User: The target is the CheB-type methylesterase domain of Pseudomonas fluorescens protein-glutamate methylesterase/protein-glutamine glutaminase 2.

Target sequence: PAPKRKAYKLVAIGTSTGGPVALQRVLTQLPANFPAPIVLIQHMPAAFTKAFAERLDKLCRISVKEAEDGDILRPGLALLAPGGKQMMVDGRGAVKILPGDERLNYKPCVDITFGSAAKSYSDKVLAVVLTGMGADGREGARLLKQGGSAVWAQDEASCVIYGMPMAIVKANLADAVYSLDDIGRHLVE

Starting nanobody, numbered sequentially: QVQLVESGGGMVQPGGSLRLSCAASGFTVSSHWMSWVRRAPGKGPEWVSTIFGDGGSTSYADSVKGRFTISRDNAKNTLYLQMNSLKPEDTALYYCATLEETSDSTYVHWGQGTQVTVSS

Predicted starting complex, target first:
Amino acid sequence: PAPKRKAYKLVAIGTSTGGPVALQRVLTQLPANFPAPIVLIQHMPAAFTKAFAERLDKLCRISVKEAEDGDILRPGLALLAPGGKQMMVDGRGAVKILPGDERLNYKPCVDITFGSAAKSYSDKVLAVVLTGMGADGREGARLLKQGGSAVWAQDEASCVIYGMPMAIVKANLADAVYSLDDIGRHLVE
Amino acid sequence: QVQLVESGGGMVQPGGSLRLSCAASGFTVSSHWMSWVRRAPGKGPEWVSTIFGDGGSTSYADSVKGRFTISRDNAKNTLYLQMNSLKPEDTALYYCATLEETSDSTYVHWGQGTQVTVSS
């Protein structure tokens, strides 16, 4: 039987290689009145993240923008982490944008945002890990699961690169594994 | 091998115009996301504009919207930035960049930059 649906207060989505197409497929399915705020972490350099957010905003019924320090999380809004920087969520419903450390492998880093969400939102997060190279997101997802939040992963067949979702599945962190075309539908239901 | 070579910078008075070019080789401009980014003296990089590979839609920073136009000439494999109504705050080194995504890697390739100086 399907798990009982939780009332999530935050949806967090992490992606890398193949992510721009994947995010577009998921987010365009969401209605304008989608009931949760969304944070998006796409491995993407600063030269492209604002333009990508504006493209998504034009294509989607929800609003999408590149996150700025202090932006408020609200239903129907997706905040995209800026390239070259890190995005954390705080416990008061806002995001904090921090400079990227040159020693970090990823700027923005999925694990940092997921970890901040685990700290701030306890069991109220739905984290979704989509196509991408590497394992970013796994450690943040582990923290989210420890706090009682849910984690979904994209299935192998629909990934451009089955790395980040595979890391989630292999670590036994996935509560569900869905094809890309089904993720948006499941988010709405 | 991917190369990006910017040109067309120079000195211009406020209100003037310049057109920057970014000659690309090693890939097809029409199939890639291309951006202009600028770096003013003493400041970090600032995104200016992007043209997307699939359909050629465009996006602009608020500070340049209505004044700058990004375009490309696919036959010449060249990206352009038309800059009108230039202001002193547009003074910067302007770079073009492309995002290349392969099945196992993502790269950003940059040009060397071309200097734009707007002063009386």
């Amino acid at each position: 039987p399907a798990p009982k649906r939780k009332a999530y207060k935050l949806v967090a989505i992490g992606t890398s290689t193949g992510g721009p197409v994947a995010l577009q497929r998921v987010l365009t399915q969401l209605p304008a009145n989608f009931p949760a705020p969304i944070v998006l972490i796409q491995h993407m350099p600063a030269a492209f993240t604002k333009a990508f957010a504006e493209r998504l905003d034009k294509l989607c019924r929800i609003s999408v923008k590149e996150a700025e320090d202090g932006d408020i999380l609200r239903p129907g809004l997706a905040l995209l982490a800026p390239g070259g920087k890190q995005m954390m969520v705080d416990g008061r419903g806002a995001v904090k944008i921090l400079p990227g450390d040159e020693r970090l492998n990823y700027k923005p880093c999925v694990d940092i945002t997921f970890g901040s969400a685990a700290k701030s939102y306890s069991d109220k997060v739905l984290a979704v890990v989509l196509t991408g190279m590497g394992a970013d997101g796994r450690e943040g997802a582990r923290l989210l699961k420890q706090g009682g939040s849910a984690v979904w992963a994209q299935d192998e067949a629909s990934c451009v690169i089955y790395g980040m979702p595979m890391a989630i599945v292999k670590a036994n962190l996935a509560d569900a594994v869905y094809s890309l075309d089904d993720i948006g539908r499941h988010l709405v239901e | 091998q991917v190369q990006l070579v910017e040109s067309g910078g120079g000195m211009v008075q406020p209100g003037g115009s310049l057109r920057l070019s970014c000659a690309a080789s090693g890939f097809t401009v029409s199939s890639h996301w291309m951006s202009w980014v600028r770096r003013a003296p003493g400041k970090g990089p600032e995104w200016v504009s992007t043209i997307f590979g699939d359909g050629g839609s465009t996006s602009y920073a608020d500070s340049v919207k209505g004044r700058f136009t990004i375009s490309r000439d696919n036959a010449k494999n060249t990206l352009y930035l038309q800059m009108n109504s230039l202001k002193p705050e547009d003074t910067a080194l302007y770079y073009c960049a492309t995002l290349e995504e392969t099945s196992d890697s993502t790269y950003v390739h940059w040009g060397q930059g071309t200097q734009v100086t707007v002063s009386s």

All structures and binding effects here are computed, not measured.

Is the L99V variant predicted to bind worse than the starting design?

Expert: Yes, worse. Valine shortens this hydrophobic CDR3 side chain, but neither design docks reliably, so contacts cannot explain the drop. The start remains the running best.

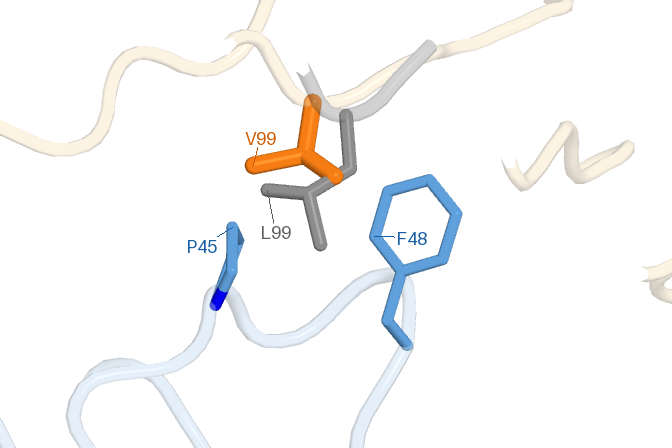
L99V near target P45 and F48, with the old side chain gray, the new one orange and target residues blue. These views use one predicted model apiece and draw its polar contacts as dashes; the text follows the consensus of the predictions, so the two can differ.

User: How does predicted binding shift, if at all, with T50W?

Expert: It shifts downward. A small polar CDR2 residue becomes a bulky aromatic one, which may be hard to accommodate, though the binder's placement is uncertain with either.

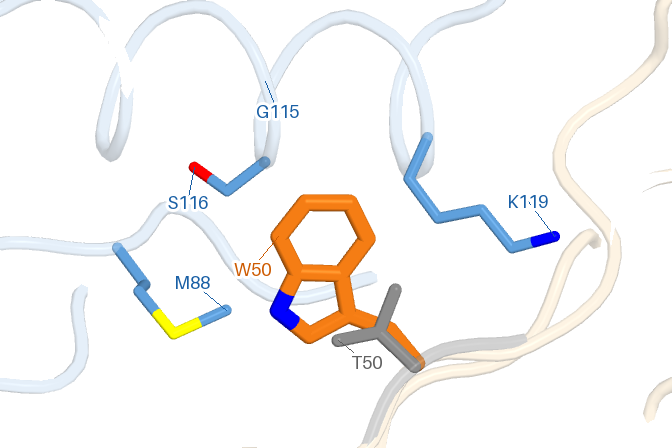
T50W near target M88, G115, S116 and K119, with the old binder overlaid on the new pose.

User: Is binding lost with L99D?

Expert: Yes, predicted binding declines. There is no dependable pose, but with both valine and charged aspartate falling short, this CDR3 position seems to prefer leucine's hydrophobic reach.

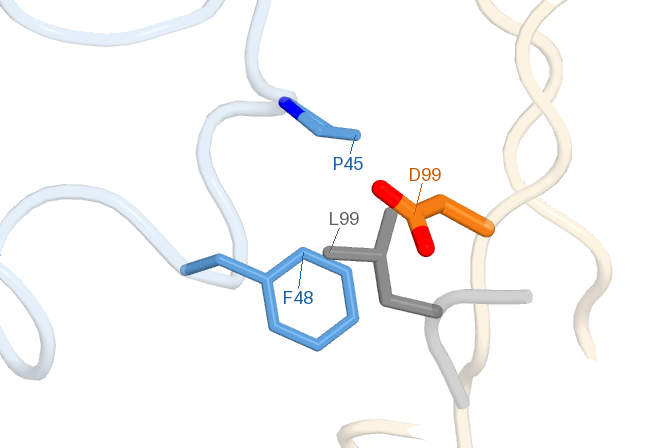
L99D beside target P45 and F48.

User: Summarise the binding consequence of D104E.

Expert: Essentially unaltered binding is predicted, so the change is not kept. This CDR3 side chain gains a carbon and stays acidic, and the docking remains unsettled.

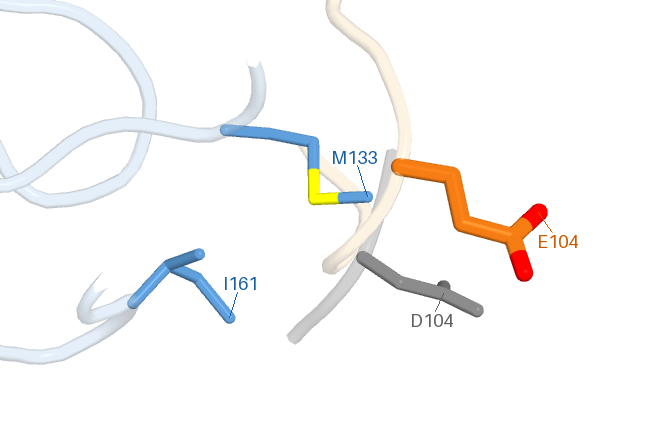
D104E with target M133 and I161.

User: Relative to the running best, would W33V be expected to raise or lower binding?

Expert: Lower it, most likely. CDR1 gives up a broad aromatic ring, and perhaps useful packing surface, although neither model is reliable enough to assign contacts.

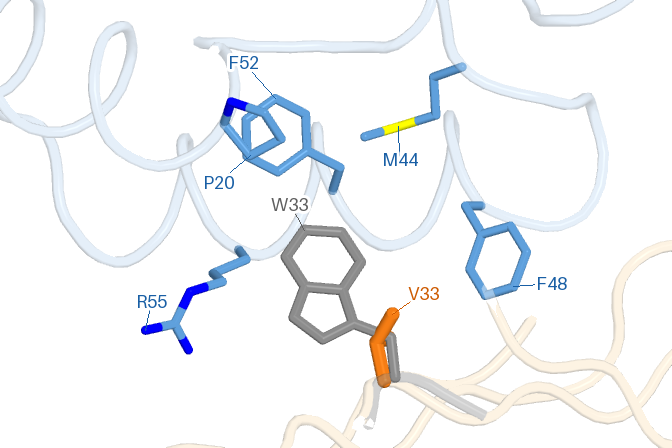
W33V among target P20, M44, F48, F52 and R55.

User: Is the S59T variant worse at binding than the running best?

Expert: No, they are predicted to be comparable, and serine stays. Threonine keeps this CDR2 hydroxyl and adds a methyl group, without settling where the binder sits.

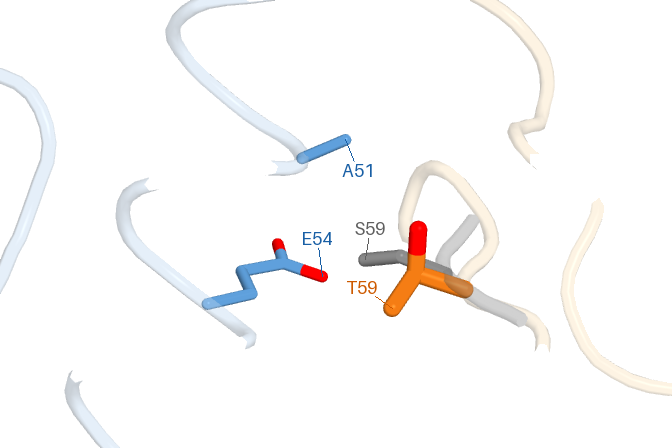
S59T near target A51 and E54.

User: Does S103D shift binding either way?

Expert: It makes no appreciable shift in the prediction and is not carried forward. An extra negative charge seems tolerated here in CDR3, though the pose is still uncertain.

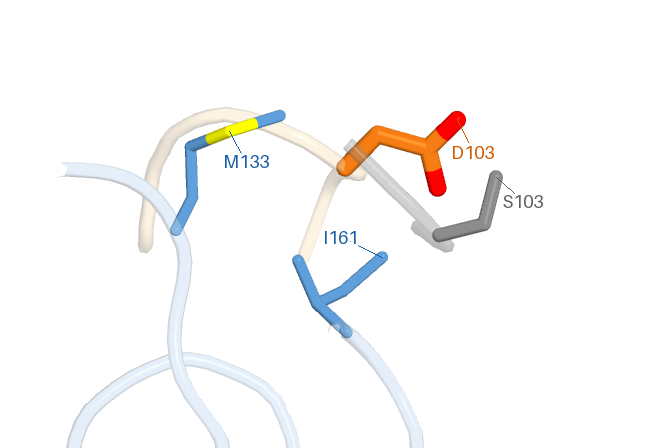
S103D with target M133 and I161.

User: Is binding lost with W33N?

Expert: Yes, modelled binding declines, again without trustworthy contacts. Polar asparagine and hydrophobic valine both trail tryptophan, suggesting that size or aromatic character matters at this CDR1 position.

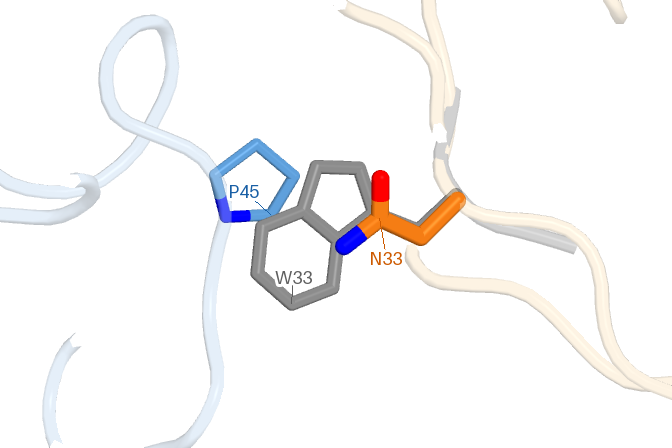
W33N near target P45, with the old binder overlaid on the new pose.

User: Sum up what F52G does to binding.

Expert: Reduced binding is predicted. Glycine removes the CDR2 ring and loosens the backbone. Either could hurt, and the uncertain docking cannot distinguish them.

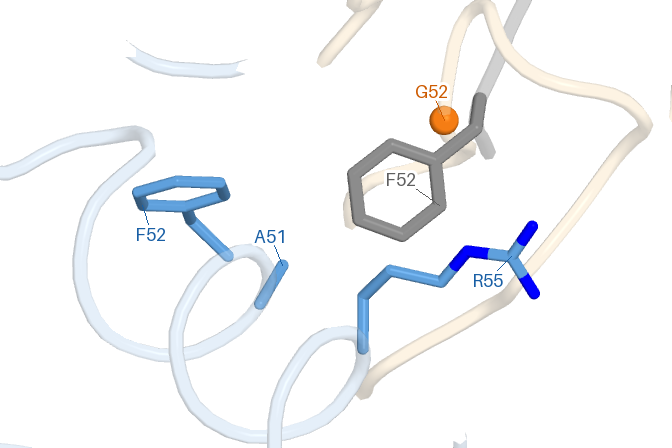
Binder F52G beside target A51, F52 and R55.

User: Would F52L be expected to raise or lower binding?

Expert: Lower it, most likely, so the start is still the running best. No reliable pose shows why, but leucine keeps this CDR2 position nonpolar, so hydrophobicity alone appears insufficient.

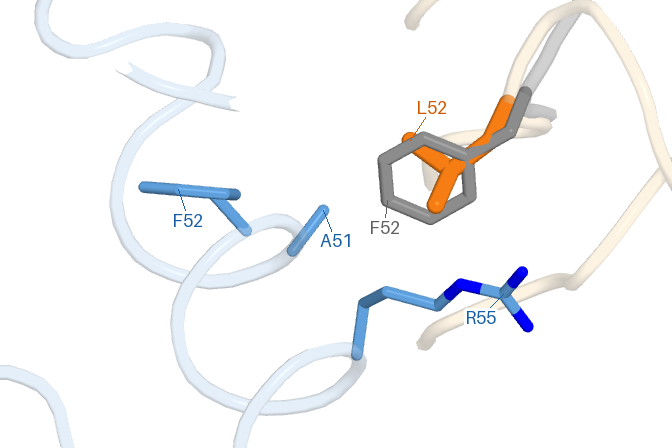
Binder F52L beside target A51, F52 and R55.

User: Is the T106F variant worse at binding than the running best?

Expert: No, it is predicted to be far better, and it becomes the running best. With threonine at this CDR3 position the binder has no settled placement, whereas phenylalanine rests against target S16, T17, P20, H43 and P45. Proline and histidine rings are good partners for an aromatic side chain, which plausibly anchors CDR3 across these two target loops.

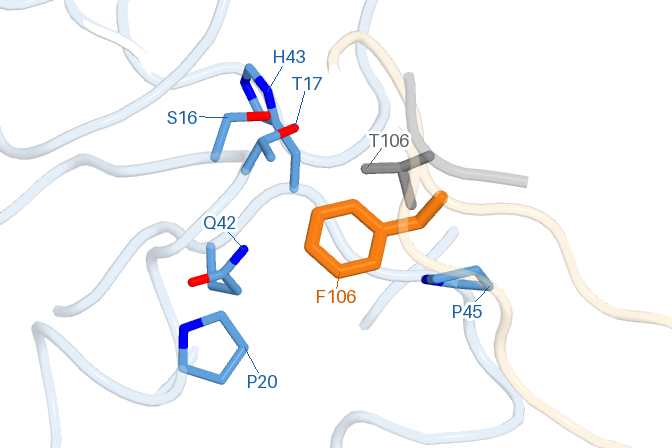
T106F among target S16, T17, P20, Q42, H43 and P45.

User: How does binding shift, if at all, when F52I is added?

Expert: It shifts sharply downward in the prediction, so phenylalanine stays. In CDR2, binder F52 lies against target A51 and R55, while isoleucine reaches only R55. Binder W33 also loses target P20, binder W47 loses target A51, and binder W110 loses target A47.

Binder S35 and W47 gain hydrogen bonds to the backbone of target A47, with W47 also packing there, but these evidently do not compensate. Since glycine and leucine also fall short, the flat ring seems to suit this target helix.

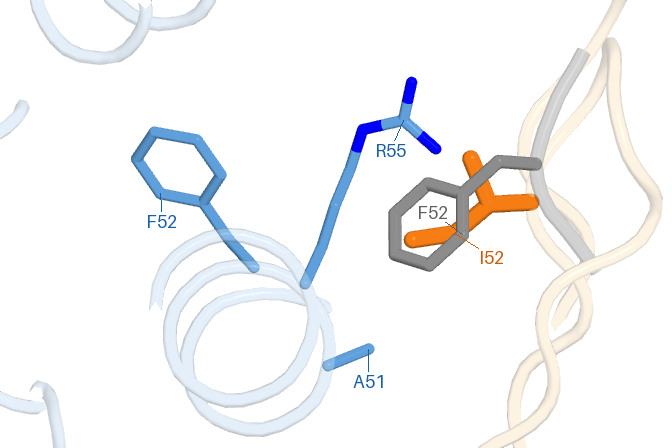
Binder F52I beside target A51, F52 and R55.

User: Is binding lost with S105G?

Expert: No, predicted binding improves, and S105G joins T106F in the running best. The CDR3 serine only grazes target T17, whereas glycine hydrogen-bonds to it through the binder's backbone. Glycine's flexibility may let the loop adopt the necessary shape, apparently outweighing the contact lost between binder D104 and target M133.

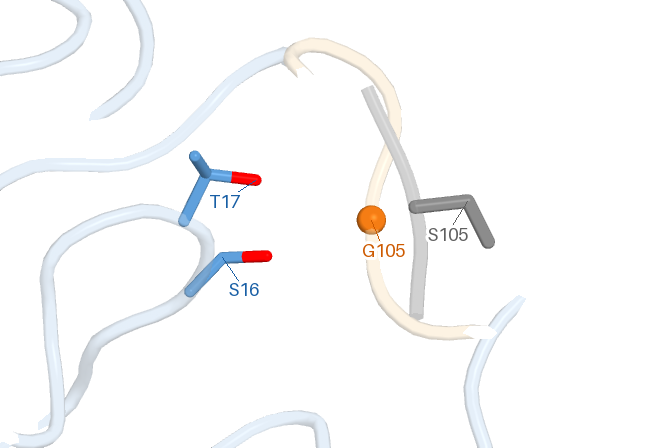
S105G next to target S16 and T17.

User: Summarise the binding consequence of V108D.

Expert: Enhanced binding is predicted, so the running best takes this change too. Valine in CDR3 touches target P45 and F48, while aspartate touches only P45. Elsewhere, binder A97 now meets target F48 and the binder's framework V37 meets target A47, although binder F106 loses target H43 and P45. Aspartate makes no salt bridge in the model, so the benefit may come from how its neighbours settle.

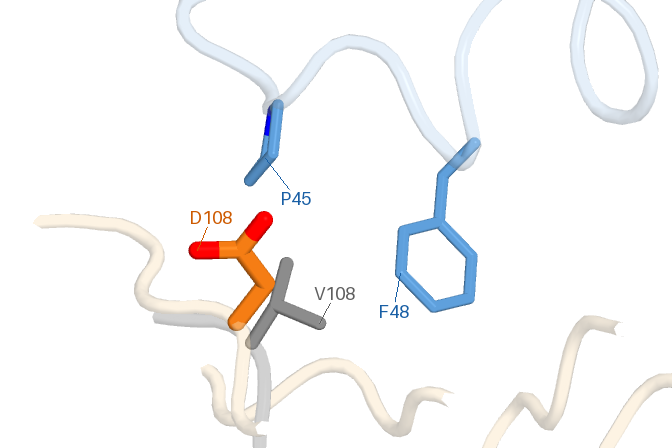
V108D near target P45 and F48.

User: Relative to the running best, would S35T be expected to raise or lower binding?

Expert: Neither; it would likely leave binding unchanged, and serine stays. Both CDR1 side chains contact target F48, but threonine lacks serine's hydrogen bond to the backbone of target A47, and binder V37 loses that alanine too. The contacts do not explain why this costs so little.

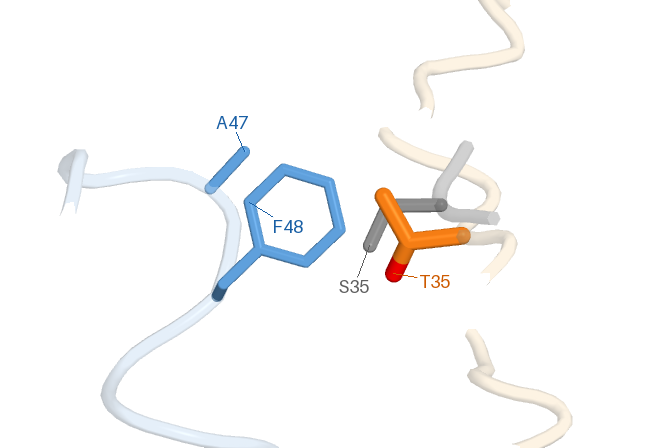
S35T beside target A47 and F48.

User: Is the D108L variant worse at binding than the running best?

Expert: Yes, it is predicted to be far worse, so aspartate stays. Leucine trades this CDR3 position's contact with target P45 for one with target F48. Binder V37, W47 and A97 lose target A47, E54 and F48, respectively, while binder F52 gains the target's own F52 and binder F106 regains target H43.

Valine and leucine both reach target F48 and both trail aspartate, suggesting that a hydrophobic side chain here competes with more useful packing by binder A97.

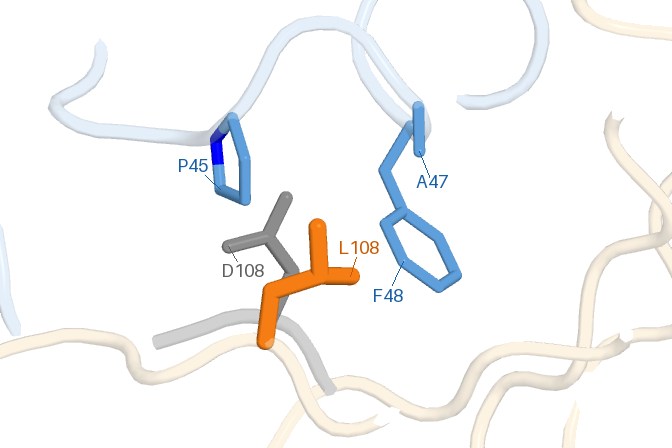
D108L near target P45, A47 and F48.

User: Which design is best overall, and what does this target want from a binder?

Expert: The best carries T106F, S105G and V108D. It has a confidently modelled interface and is predicted to bind far better than the start.

Its sequence: QVQLVESGGGMVQPGGSLRLSCAASGFTVSSHWMSWVRRAPGKGPEWVSTIFGDGGSTSYADSVKGRFTISRDNAKNTLYLQMNSLKPEDTALYYCATLEETSDGFYDHWGQGTQVTVSS

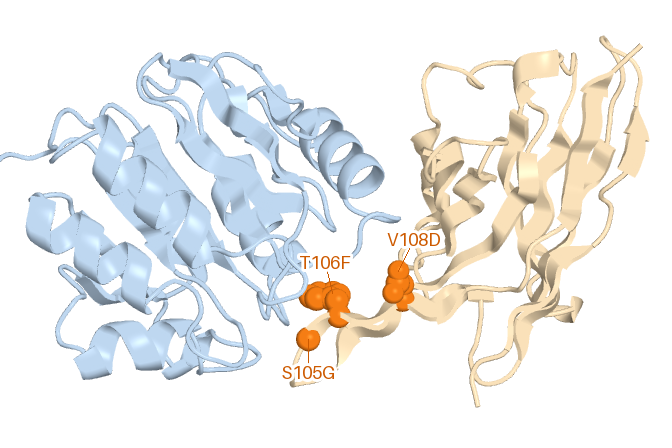
The whole final complex, with the target pale blue, the binder pale orange and side chains differing from the start as orange spheres.

The predictions favor aromatic side chains at binder positions 106, 33 and 52. F106, which brings the largest gain, covers target S16, T17 and P20. W33 spans a hydrophobic patch of target P20, M44, F48 and F52, and binder F52 leans on target A51 and R55. Binder L99 adds nonpolar packing against target P45 and F48. These contacts offer a likely reason why the smaller replacements at 33, 52 and 99 fare poorly.

They also favor compact residues around those anchors: glycine at binder 105 for a backbone hydrogen bond to target T17, aspartate at 108 beside target P45, and threonine over tryptophan at 50, against target A51.

Polar contacts complete the modelled interface. Binder D54 forms a salt bridge with target R55, and binder T58, S59, E101 and T102 hydrogen-bond to target K58, E54, G18 and T17, respectively. Of these, only S59 is varied, so the importance of the others is untested.

The changes tried at binder 35, 59, 103 and 104 make little predicted difference, though the last three are assessed only without a reliable pose. The predictions argue against removing the rings at 33 or 52, shortening or charging L99, adding great bulk at 50, and placing a branched hydrophobic side chain at 108.